# Fitting an antibody to the catalytic subunit of molybdopterin synthase

How do you cover a greasy patch without stranding the charges around it? That is the problem posed by this site on the catalytic subunit of molybdopterin synthase from Pseudomonadota, where aromatic rings and a methionine lie among acidic and basic side chains.

Here is the target: MAIIDVTDEPIMAGQTYEDFCRDNHAAGGISMFVGRVRGGTTDILELEHYPGMTEKALKEISERATKRFQLIDIVIRHRIGAMKSGEDIVLVLAAAPHRHDAIHAVDYVMDFLKTAAPFWKRLTINGVSSWVDARESDQQAAERWG

And here is our starting antibody Fv: VH: EVQLQESGPSLVKPSQTLSLTCSVTGDSVTSGLWSWIRKFPGNKLEYMGYIDAFGIIGYHPSLKSRISITRDTSKNQYYLQLNSVTTEDTATYYCARGMMDYWGQGTSVTVSS VL: DIVLTQSPATLSVTPGDSVSLSCRASQSISKYLHWYQQKSHESPRLLIKYRSSLMSGIPSRFSGSGSGTDFTLSINSVETEDFGMYFCQQIEDDLITFGGGTKLEIK

Backbone model:
């Protein structure tokens, strides 16, 4: 059963992975990605979103990935709010009959998530806040999946 | 710097199709969300709809039967079509980036015979 | 549809007055409300996002507050450049809606 959500609480990536493996005993491959906040110990990343549009975008990404890679199951969990260095931002899990599809599905989801989901990003470094620009490479990566 | 510019006719006859273009520089229409908004006489704003990075569309329910939002990634433009216009569609039309931190200057469209 | 009702429709003040503009939502939208200013012959300008987060370059005399269904934009000591239209916008779901606006005008 696919889990697609956005939360202001910790993602609980380890527990989610264990449950996912249990629910997908027949998968030949399971792939996992955890995106984490980088930076110094006082740095804060703040994410905000458009809830309805974000949910729609995440559901569309999951449906496209499932069709393209013949996934058995998928998890996309994205955190919002204020996060410190080392906290988890996003969890993607993909289960497929074959390892190649599971691995590529995670890569696919992350490439589109960075370009399609409408998040505001604000970074605070040493008490100084600034908005984080979209990375140019995210656009090119999404285009490769055509 | 991100810039958006609307273009299209300033006068459209009732029952015709209104077609507008938003030209975008400093960002790509294949990333994020791109919106159309209009302001009626009397200063009422209406969010008309959007196109996202996947090309997925969201439309205002009252417009759903006659609105179309599309894009041309090679020209870095996105478009509004509004079919079967009436005088009540007279408004200033804006394109905006999905976070609406950047708006075009607006283009005034009058629907009149 | 989430309906946003702004009041008053018009607010006449003298520069230096402090004012509050109201936006009421027909259902809870949590903190998912933005405020815009639109001066004559200009495009709308985003002032405050997510109820209370002031956009870069917006004077600190502007502030936002509220939650759920009742929201307020406050301007401490109105300046002549502040006169114009003010709109609230909800972004809680993908059918975005705006309030009817409040006109801030010189008395």
């Amino acid at each position: 059963m696919a889990i697609i959500d956005v939360t202001d609480e910790p993602i609980m990536a380890g527990q989610t992975y264990e449950d996912f493996c249990r629910d997908n005993h027949a998968a030949g491959g399971i792939s996992m990605f955890v995106g984490r906040v980088r930076g110094g110990t006082t740095d804060i990343l703040e994410l905000e979103h458009y809830p309805g549009m974000t949910e729609k975008a995440l559901k569309e990404i999951s449906e496209r990935a499932t069709k393209r890679f013949q996934l058995i199951d998928i998890v996309i969990r994205h955190r919002i709010g204020a996060m410190k260095s080392g906290e988890d931002i996003v969890l993607v899990l993909a289960a497929a009959p074959h390892r190649h599809d599971a691995i590529h599905a995670v890569d696919y989801v992350m490439d589109f998530l960075k370009t399609a989901a409408p998040f505001w990003k604000r970074l605070t470094i040493n008490g100084v806040s600034s908005w984080v620009d979209a990375r140019e490479s995210d656009q090119q990566a999404a285009e490769r999946w055509g | 710097e991100v810039q958006l510019q609307e273009s299209g006719p300033s006068l459209v006859k009732p029952s015709q199709t209104l077609s507008l273009t938003c030209s975008v520089t400093g960002d790509s229409v294949t990333s994020g969300l791109w919106s159309w908004i209009r302001k009626f006489p009397g200063n009422k704003l209406e969010y008309m709809g959007y196109i996202d990075a996947f090309g997925i569309i969201g439309y205002h329910p009252s417009l759903k039967s006659r609105i179309s939002i599309t894009r041309d990634t090679s020209k870095n433009q996105y478009y509004l079509q509004l079919n079967s216009v009436t005088t009540e569609d007279t408004a200033t039309y804006y394109c905006a980036r999905g976070m609406m931190d950047y708006w075009g200057q607006g283009t005034s469209v009058t629907v009149s015979s | 549809d989430i309906v946003l009702t702004q009041s008053p429709a018009t607010l006449s003040v003298t520069p230096g007055d402090s004012v509050s503009l109201s936006c009421r939502a027909s259902q809870s939208i949590s903190k998912y409300l933005h405020w815009y200013q639109q001066k004559s012959h200009e495009s709308p300008r985003l002032l405050i996002k997510y109820r209370s987060s002031l956009m870069s370059g917006i004077p600190s005399r502007f502030s936002g507050s509220g939650s759920g269904t009742d929201f307020t934009l406050s301007i401490n000591s109105v300046e002549t450049e502040d006169f114009g239209m003010y709109f609230c916008q909800q972004i809680e779901d993908d059918l975005i809606t705006f309030g009817g606006g409040t006109k801030l005008e010189i008395k």

Numbering runs sequentially along each chain. Binder residues are called heavy or light; all others are the target's. Every structure and verdict comes from a prediction, with no experiment behind it. Each variant is built on the incumbent, our best design so far, and compared with it.

## Heavy Ser31Arg and Ala53Lys

In the heavy chain, Ser31 of CDR-H1 grazes the target's Thr115, and Ala53 of CDR-H2 rests on its Ala116. The variant is predicted to underperform the incumbent badly. No reliable pose emerges, so we can only suspect that long cations fit poorly here.

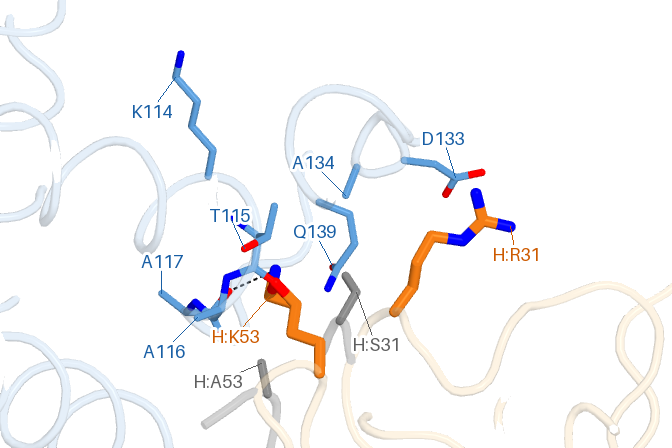
Heavy Ala53Lys and Ser31Arg near the target's Thr115 and Ala116, with old side chains gray, new ones orange and target residues blue. Throughout, dashed lines are the polar contacts of just the one model drawn; a bond that most other predictions lack is treated as absent in the text.

## Heavy Tyr50Asp, light Tyr50Leu and Ser53Thr

Heavy Tyr50 touches Met53 and hydrogen-bonds to Lys56. Light Tyr50, in CDR-L2, lies against Glu48, His49 and Trp120, hydrogen-bonding to the last two, while light Ser53 brushes Arg122. Predicted binding deteriorates sharply. The model cannot place this binder with confidence, plausibly because both tyrosines supplied broad packing along with polar bonds.

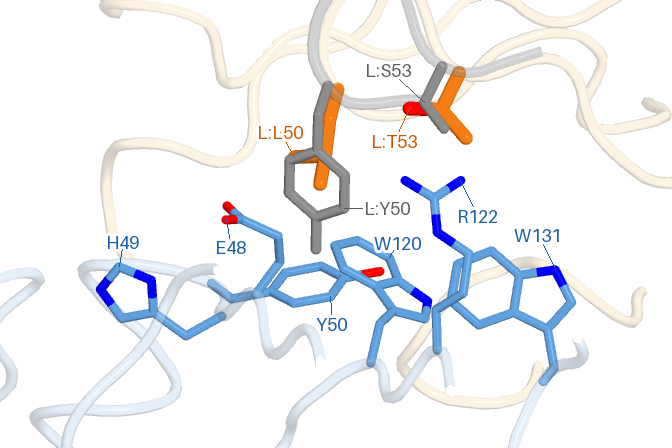
Light Tyr50Leu and Ser53Thr beside the target's His49, Trp120 and Arg122.

## Heavy Met99Phe, light Tyr32Trp and Tyr50Gln

Heavy Met99, in CDR-H3, touches Trp120 and bonds through its backbone to target Tyr50. Light Tyr32 meets His49 and Pro51, and light Tyr50 adjoins Glu48, His49 and Trp120. Affinity is estimated to be lower than the incumbent's. Again the pose is uncertain; either added bulk or the missing light Tyr50 ring could be responsible.

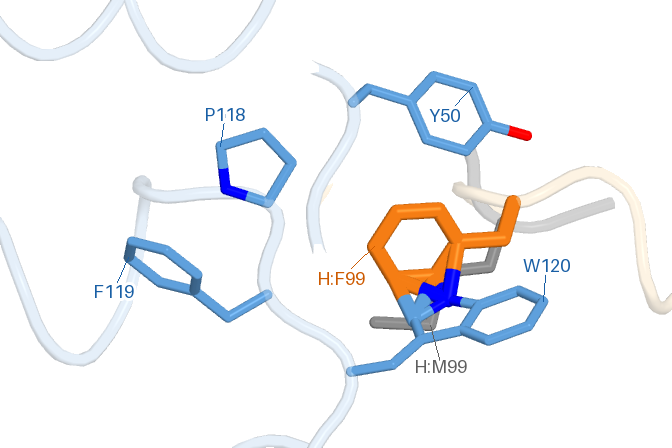
Heavy Met99Phe beside the target's Tyr50, Phe119 and Trp120.

## Heavy Phe54Trp and light Glu92Lys

Heavy Phe54, in CDR-H2, sits against Glu60, Ile61, Arg64, Phe112 and Ala116. Light Glu92, in CDR-L3, makes a backbone hydrogen bond with Gly52. These replacements tighten the modelled grip, and both are carried forward.

Heavy Trp54 now packs against Tyr108, Asp111, Phe112, Ala142 and Trp145 and hydrogen-bonds to Thr115, while light Lys92 simply keeps the backbone bond. The indole, a larger ring with its own donor, is the likelier cause, though it is not tested alone.

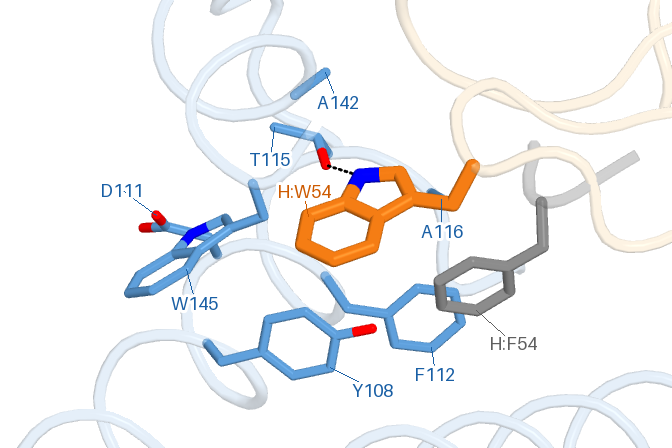
Heavy Phe54Trp among the target's Tyr108, Phe112, Thr115 and Trp145.

## Heavy Thr30Ser, light Ile91Val and Ile96Pro

Heavy Thr30 touches Gln139. Both light isoleucines contact target Tyr50, and light Ile96 also reaches Met53. The variant is predicted to perform like the incumbent, which stays. The serine hydrogen-bonds to Gln139, the valine still meets Tyr50 and the proline Met53, so smaller side chains apparently suffice.

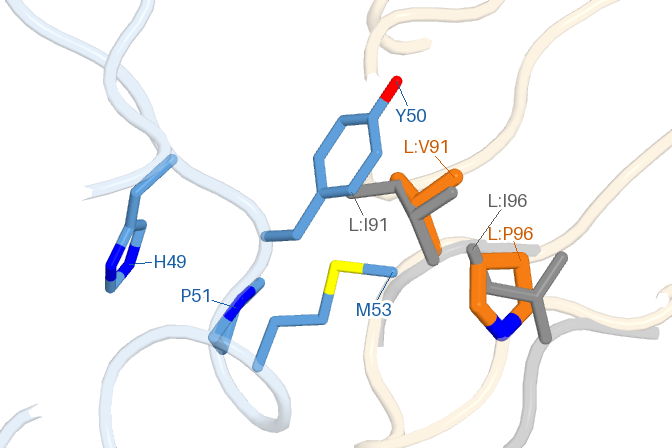
Light Ile91Val and Ile96Pro near the target's Tyr50 and Met53.

## Heavy Ile56Thr and light Ser53Arg

Heavy Ile56 covers Ala57, Glu60, Ile61 and Phe112. Light Ser53 hydrogen-bonds to Arg122 and touches Trp131. Computed binding deteriorates greatly. The threonine holds no lasting contact, and the new arginine pairs with Glu46 and Glu48 but comes close to Arg122. Lost nonpolar packing and charge repulsion may both contribute.

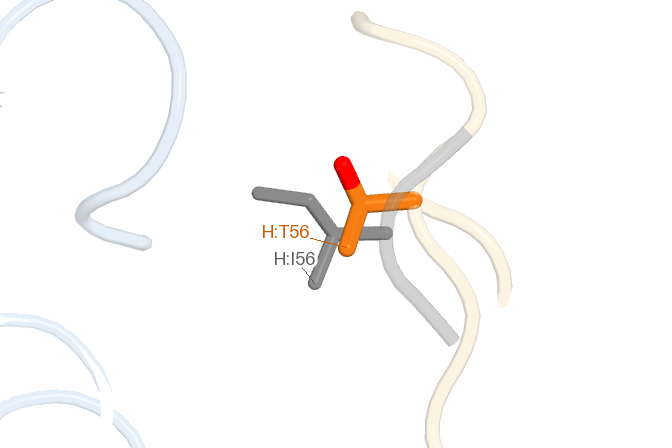
Heavy Ile56Thr, with the old binder laid onto the new pose and no target residue near enough to draw.

## Heavy Arg97Lys and light Lys31Tyr

Heavy Arg97 lies near the like-charged Arg135, and light Lys31 forms a salt bridge with Glu48. Estimated affinity falls below the incumbent's. Neither new residue engages the target steadily. Light Lys49 takes over at Glu48, but heavy Asp27 loses its bridge to Arg135, so disrupted charge pairing may be the cost.

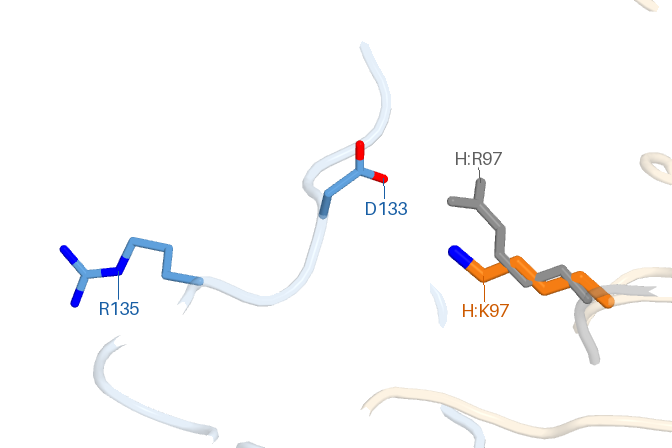
Heavy Arg97Lys near the target's Asp133 and Arg135.

## Heavy Leu33Glu and Asp101Gly, light Tyr32Asn

Heavy Leu33 skims Met53, heavy Asp101 touches Trp120, and light Tyr32 lies on His49 and Pro51. The predicted grip loosens. The glutamate sets a charge against nonpolar Met53, the glycine leaves Trp120, and the asparagine retains only Pro51. Heavy Gly32 also loses its backbone bond to Thr115. Any of these could matter.

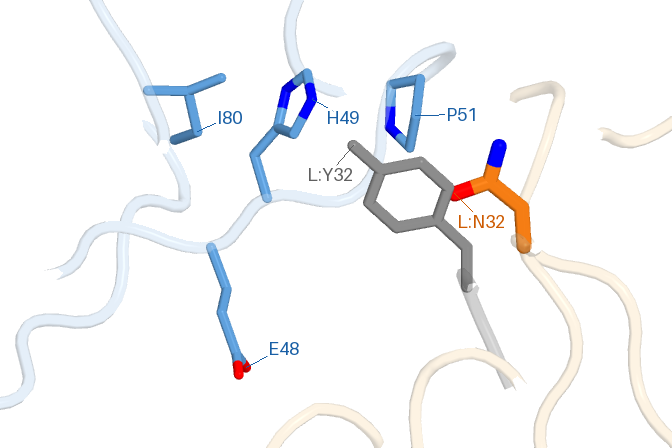
Light Tyr32Asn beside the target's His49 and Pro51.

## Heavy Asp27Pro and Trp54Tyr, light His34Glu

Heavy Asp27 pairs with Arg135, heavy Trp54 reaches Tyr108, Phe112 and Trp145, and light His34 grazes target Tyr50. In the model, this binder underperforms the incumbent. The proline gives up the salt bridge, the tyrosine keeps Phe112 but misses Tyr108 and Trp145, and the glutamate remains peripheral. The heavy-chain losses seem the likelier explanation.

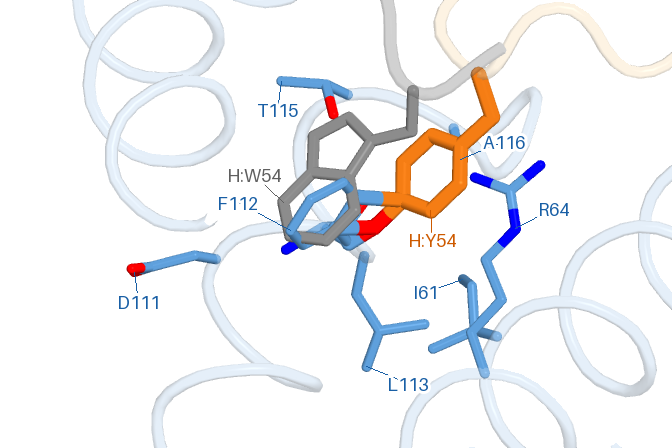
Heavy Trp54Tyr among the target's Ile61, Phe112 and Ala116.

## Heavy Gly32Ile and Met100Val

Heavy Gly32 bonds backbone to backbone with Thr115, while heavy Met100 only brushes target Tyr50. Predicted binding deteriorates severely. The isoleucine makes glancing contact without that bond, and the valine has no stable partner. A branched side chain probably keeps CDR-H1 from approaching closely enough.

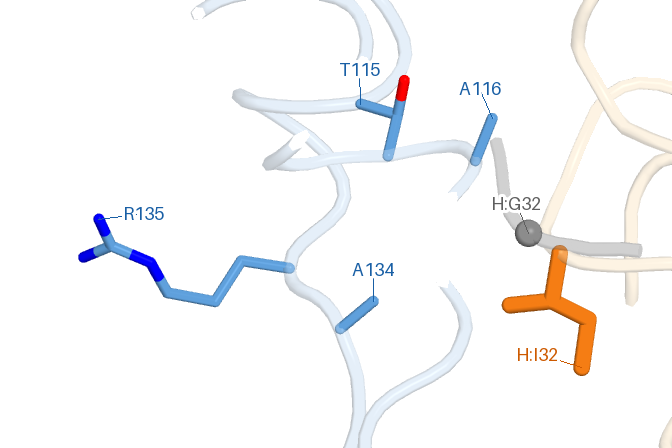
Heavy Gly32Ile near the target's Thr115 and Ala134.

## Heavy Trp54Tyr and Arg97Lys

Now two familiar replacements meet: heavy Trp54 spans the aromatic patch around Phe112, and heavy Arg97 neighbours Arg135. Affinity is estimated to be lower than the incumbent's. The tyrosine again misses Tyr108 and Trp145, and the lysine finds no steady partner. That fits a preference for the larger ring, although the lysine may share the blame.

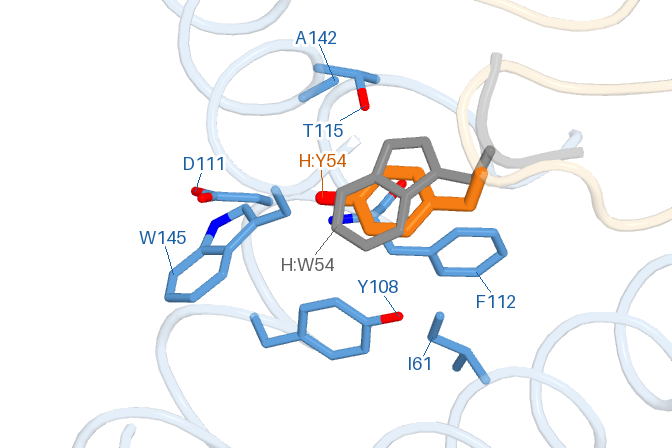
Heavy Trp54Tyr with the target's Tyr108, Phe112 and Trp145.

## Heavy Asp52Thr, light Tyr50Asn and Ile96Thr

Heavy Asp52 touches Ala116, light Tyr50 lies across Glu48, His49 and Trp120, and light Ile96 meets target Tyr50 and Met53. The computed grip loosens. The asparagine offers only a hydrogen bond to Glu48, and both threonines largely disengage. Every variant lacking light Tyr50 has fared worse, suggesting that its ring matters, though it never changes alone.

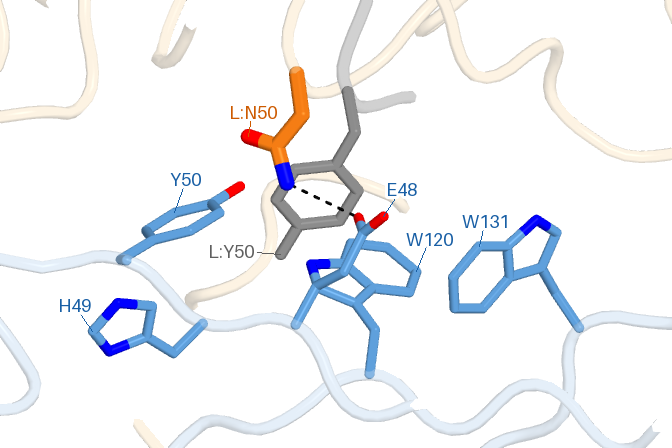
Light Tyr50Asn near the target's Glu48, His49 and Trp120.

## Heavy Gly55Asp and Gly98Leu

These heavy-chain glycines hardly reach the target: Gly55 is near Arg64, and Gly98, in CDR-H3, is near target Tyr50. The variant is predicted to outperform the incumbent, and we keep both replacements.

The aspartate remains marginal. The leucine packs against target Tyr50 and Met53 and takes over heavy Met99's backbone bond to that tyrosine. Filling a nonpolar gap is the probable source of the gain.

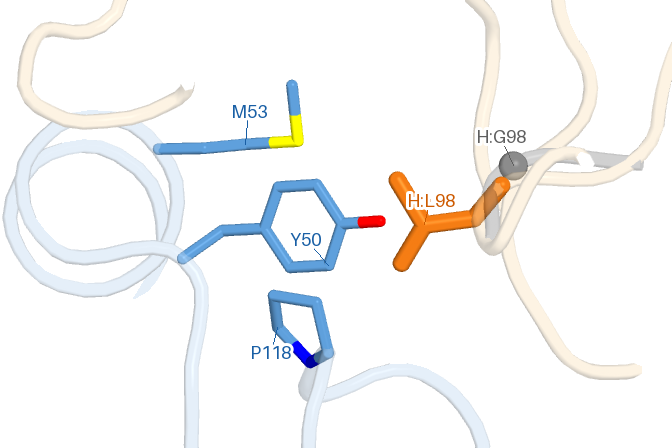
Heavy Gly98Leu beside the target's Tyr50, Met53 and Pro118.

## Heavy Ser31Ile and light Asp94Glu

Heavy Ser31 now hydrogen-bonds to Arg135, and light Asp94 touches Gly52. Predicted binding remains comparable, so the incumbent stands. The isoleucine trades hydrogen bonds for packing on Arg135 and Gln139, while the longer glutamate forms a salt bridge with Lys56. These effects may be small, or may cancel.

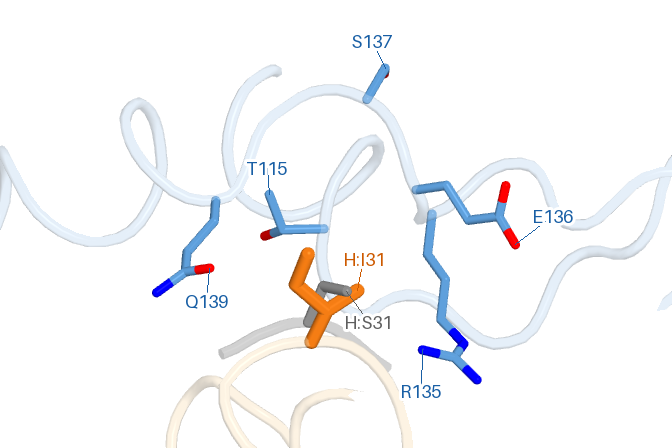
Heavy Ser31Ile near the target's Arg135 and Gln139.

## Heavy Met99Pro, light Asp93Ala and Asp94Glu

Heavy Met99 lies on Phe119 and Trp120; light Asp93 skims Gly52, and light Asp94 rests against it. Affinity is estimated to be higher than the incumbent's, and all three replacements are kept.

The proline packs on target Tyr50 and Trp120, and heavy Leu98 now reaches Trp120 too. The alanine remains peripheral, and the glutamate again pairs with Lys56. Since that bridge brought no net gain before, the proline may be helping by shaping CDR-H3, but nothing isolates it.

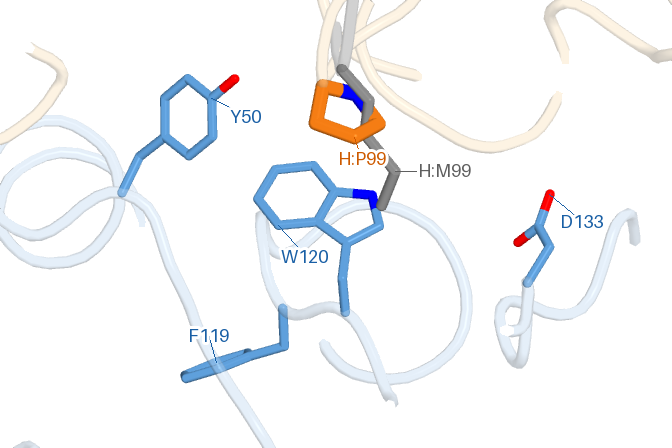
Heavy Met99Pro beside the target's Tyr50, Phe119 and Trp120.

## What this target wants

Our best design carries heavy Phe54Trp, Gly55Asp, Gly98Leu and Met99Pro with light Glu92Lys, Asp93Ala and Asp94Glu. It has a confidently modelled interface and is predicted to bind far better than the start.

Its sequence is: VH: EVQLQESGPSLVKPSQTLSLTCSVTGDSVTSGLWSWIRKFPGNKLEYMGYIDAWDIIGYHPSLKSRISITRDTSKNQYYLQLNSVTTEDTATYYCARLPMDYWGQGTSVTVSS VL: DIVLTQSPATLSVTPGDSVSLSCRASQSISKYLHWYQQKSHESPRLLIKYRSSLMSGIPSRFSGSGSGTDFTLSINSVETEDFGMYFCQQIKAELITFGGGTKLEIK

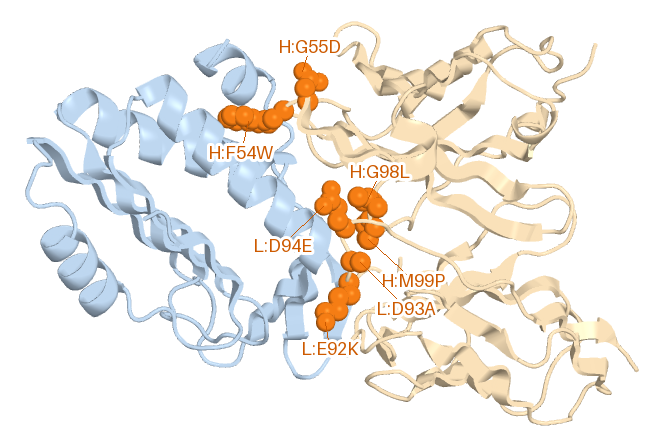
The final complex, with the target pale blue, the binder pale orange and side chains that differ from the start as orange spheres.

The predictions favor covering two nonpolar patches. Around the target's Tyr108, Phe112 and Trp145, they favor tryptophan at heavy 54, flanked by isoleucine at heavy 56. Over its Tyr50, Met53 and Trp120, they favor leucine and proline at heavy 98 and 99, supported by nonpolar residues at light 91 and 96.

Around these, the favored designs keep glycine at heavy 32 for the backbone approach to Thr115, tyrosine at heavy 50 against Met53, and tyrosines at light 32 and 50 against His49. Charges find partners at the rim: light Lys31 with Glu48, light Glu94 with Lys56, and heavy Arg97 with Asp133.

Because replacements always came in groups, the warnings are inferences. The predictions disfavor bulk at heavy 32, long cations at heavy 31 and 53 together, an arginine beside the target's Arg122, and small polar residues in place of the rings and aliphatic side chains that do the packing.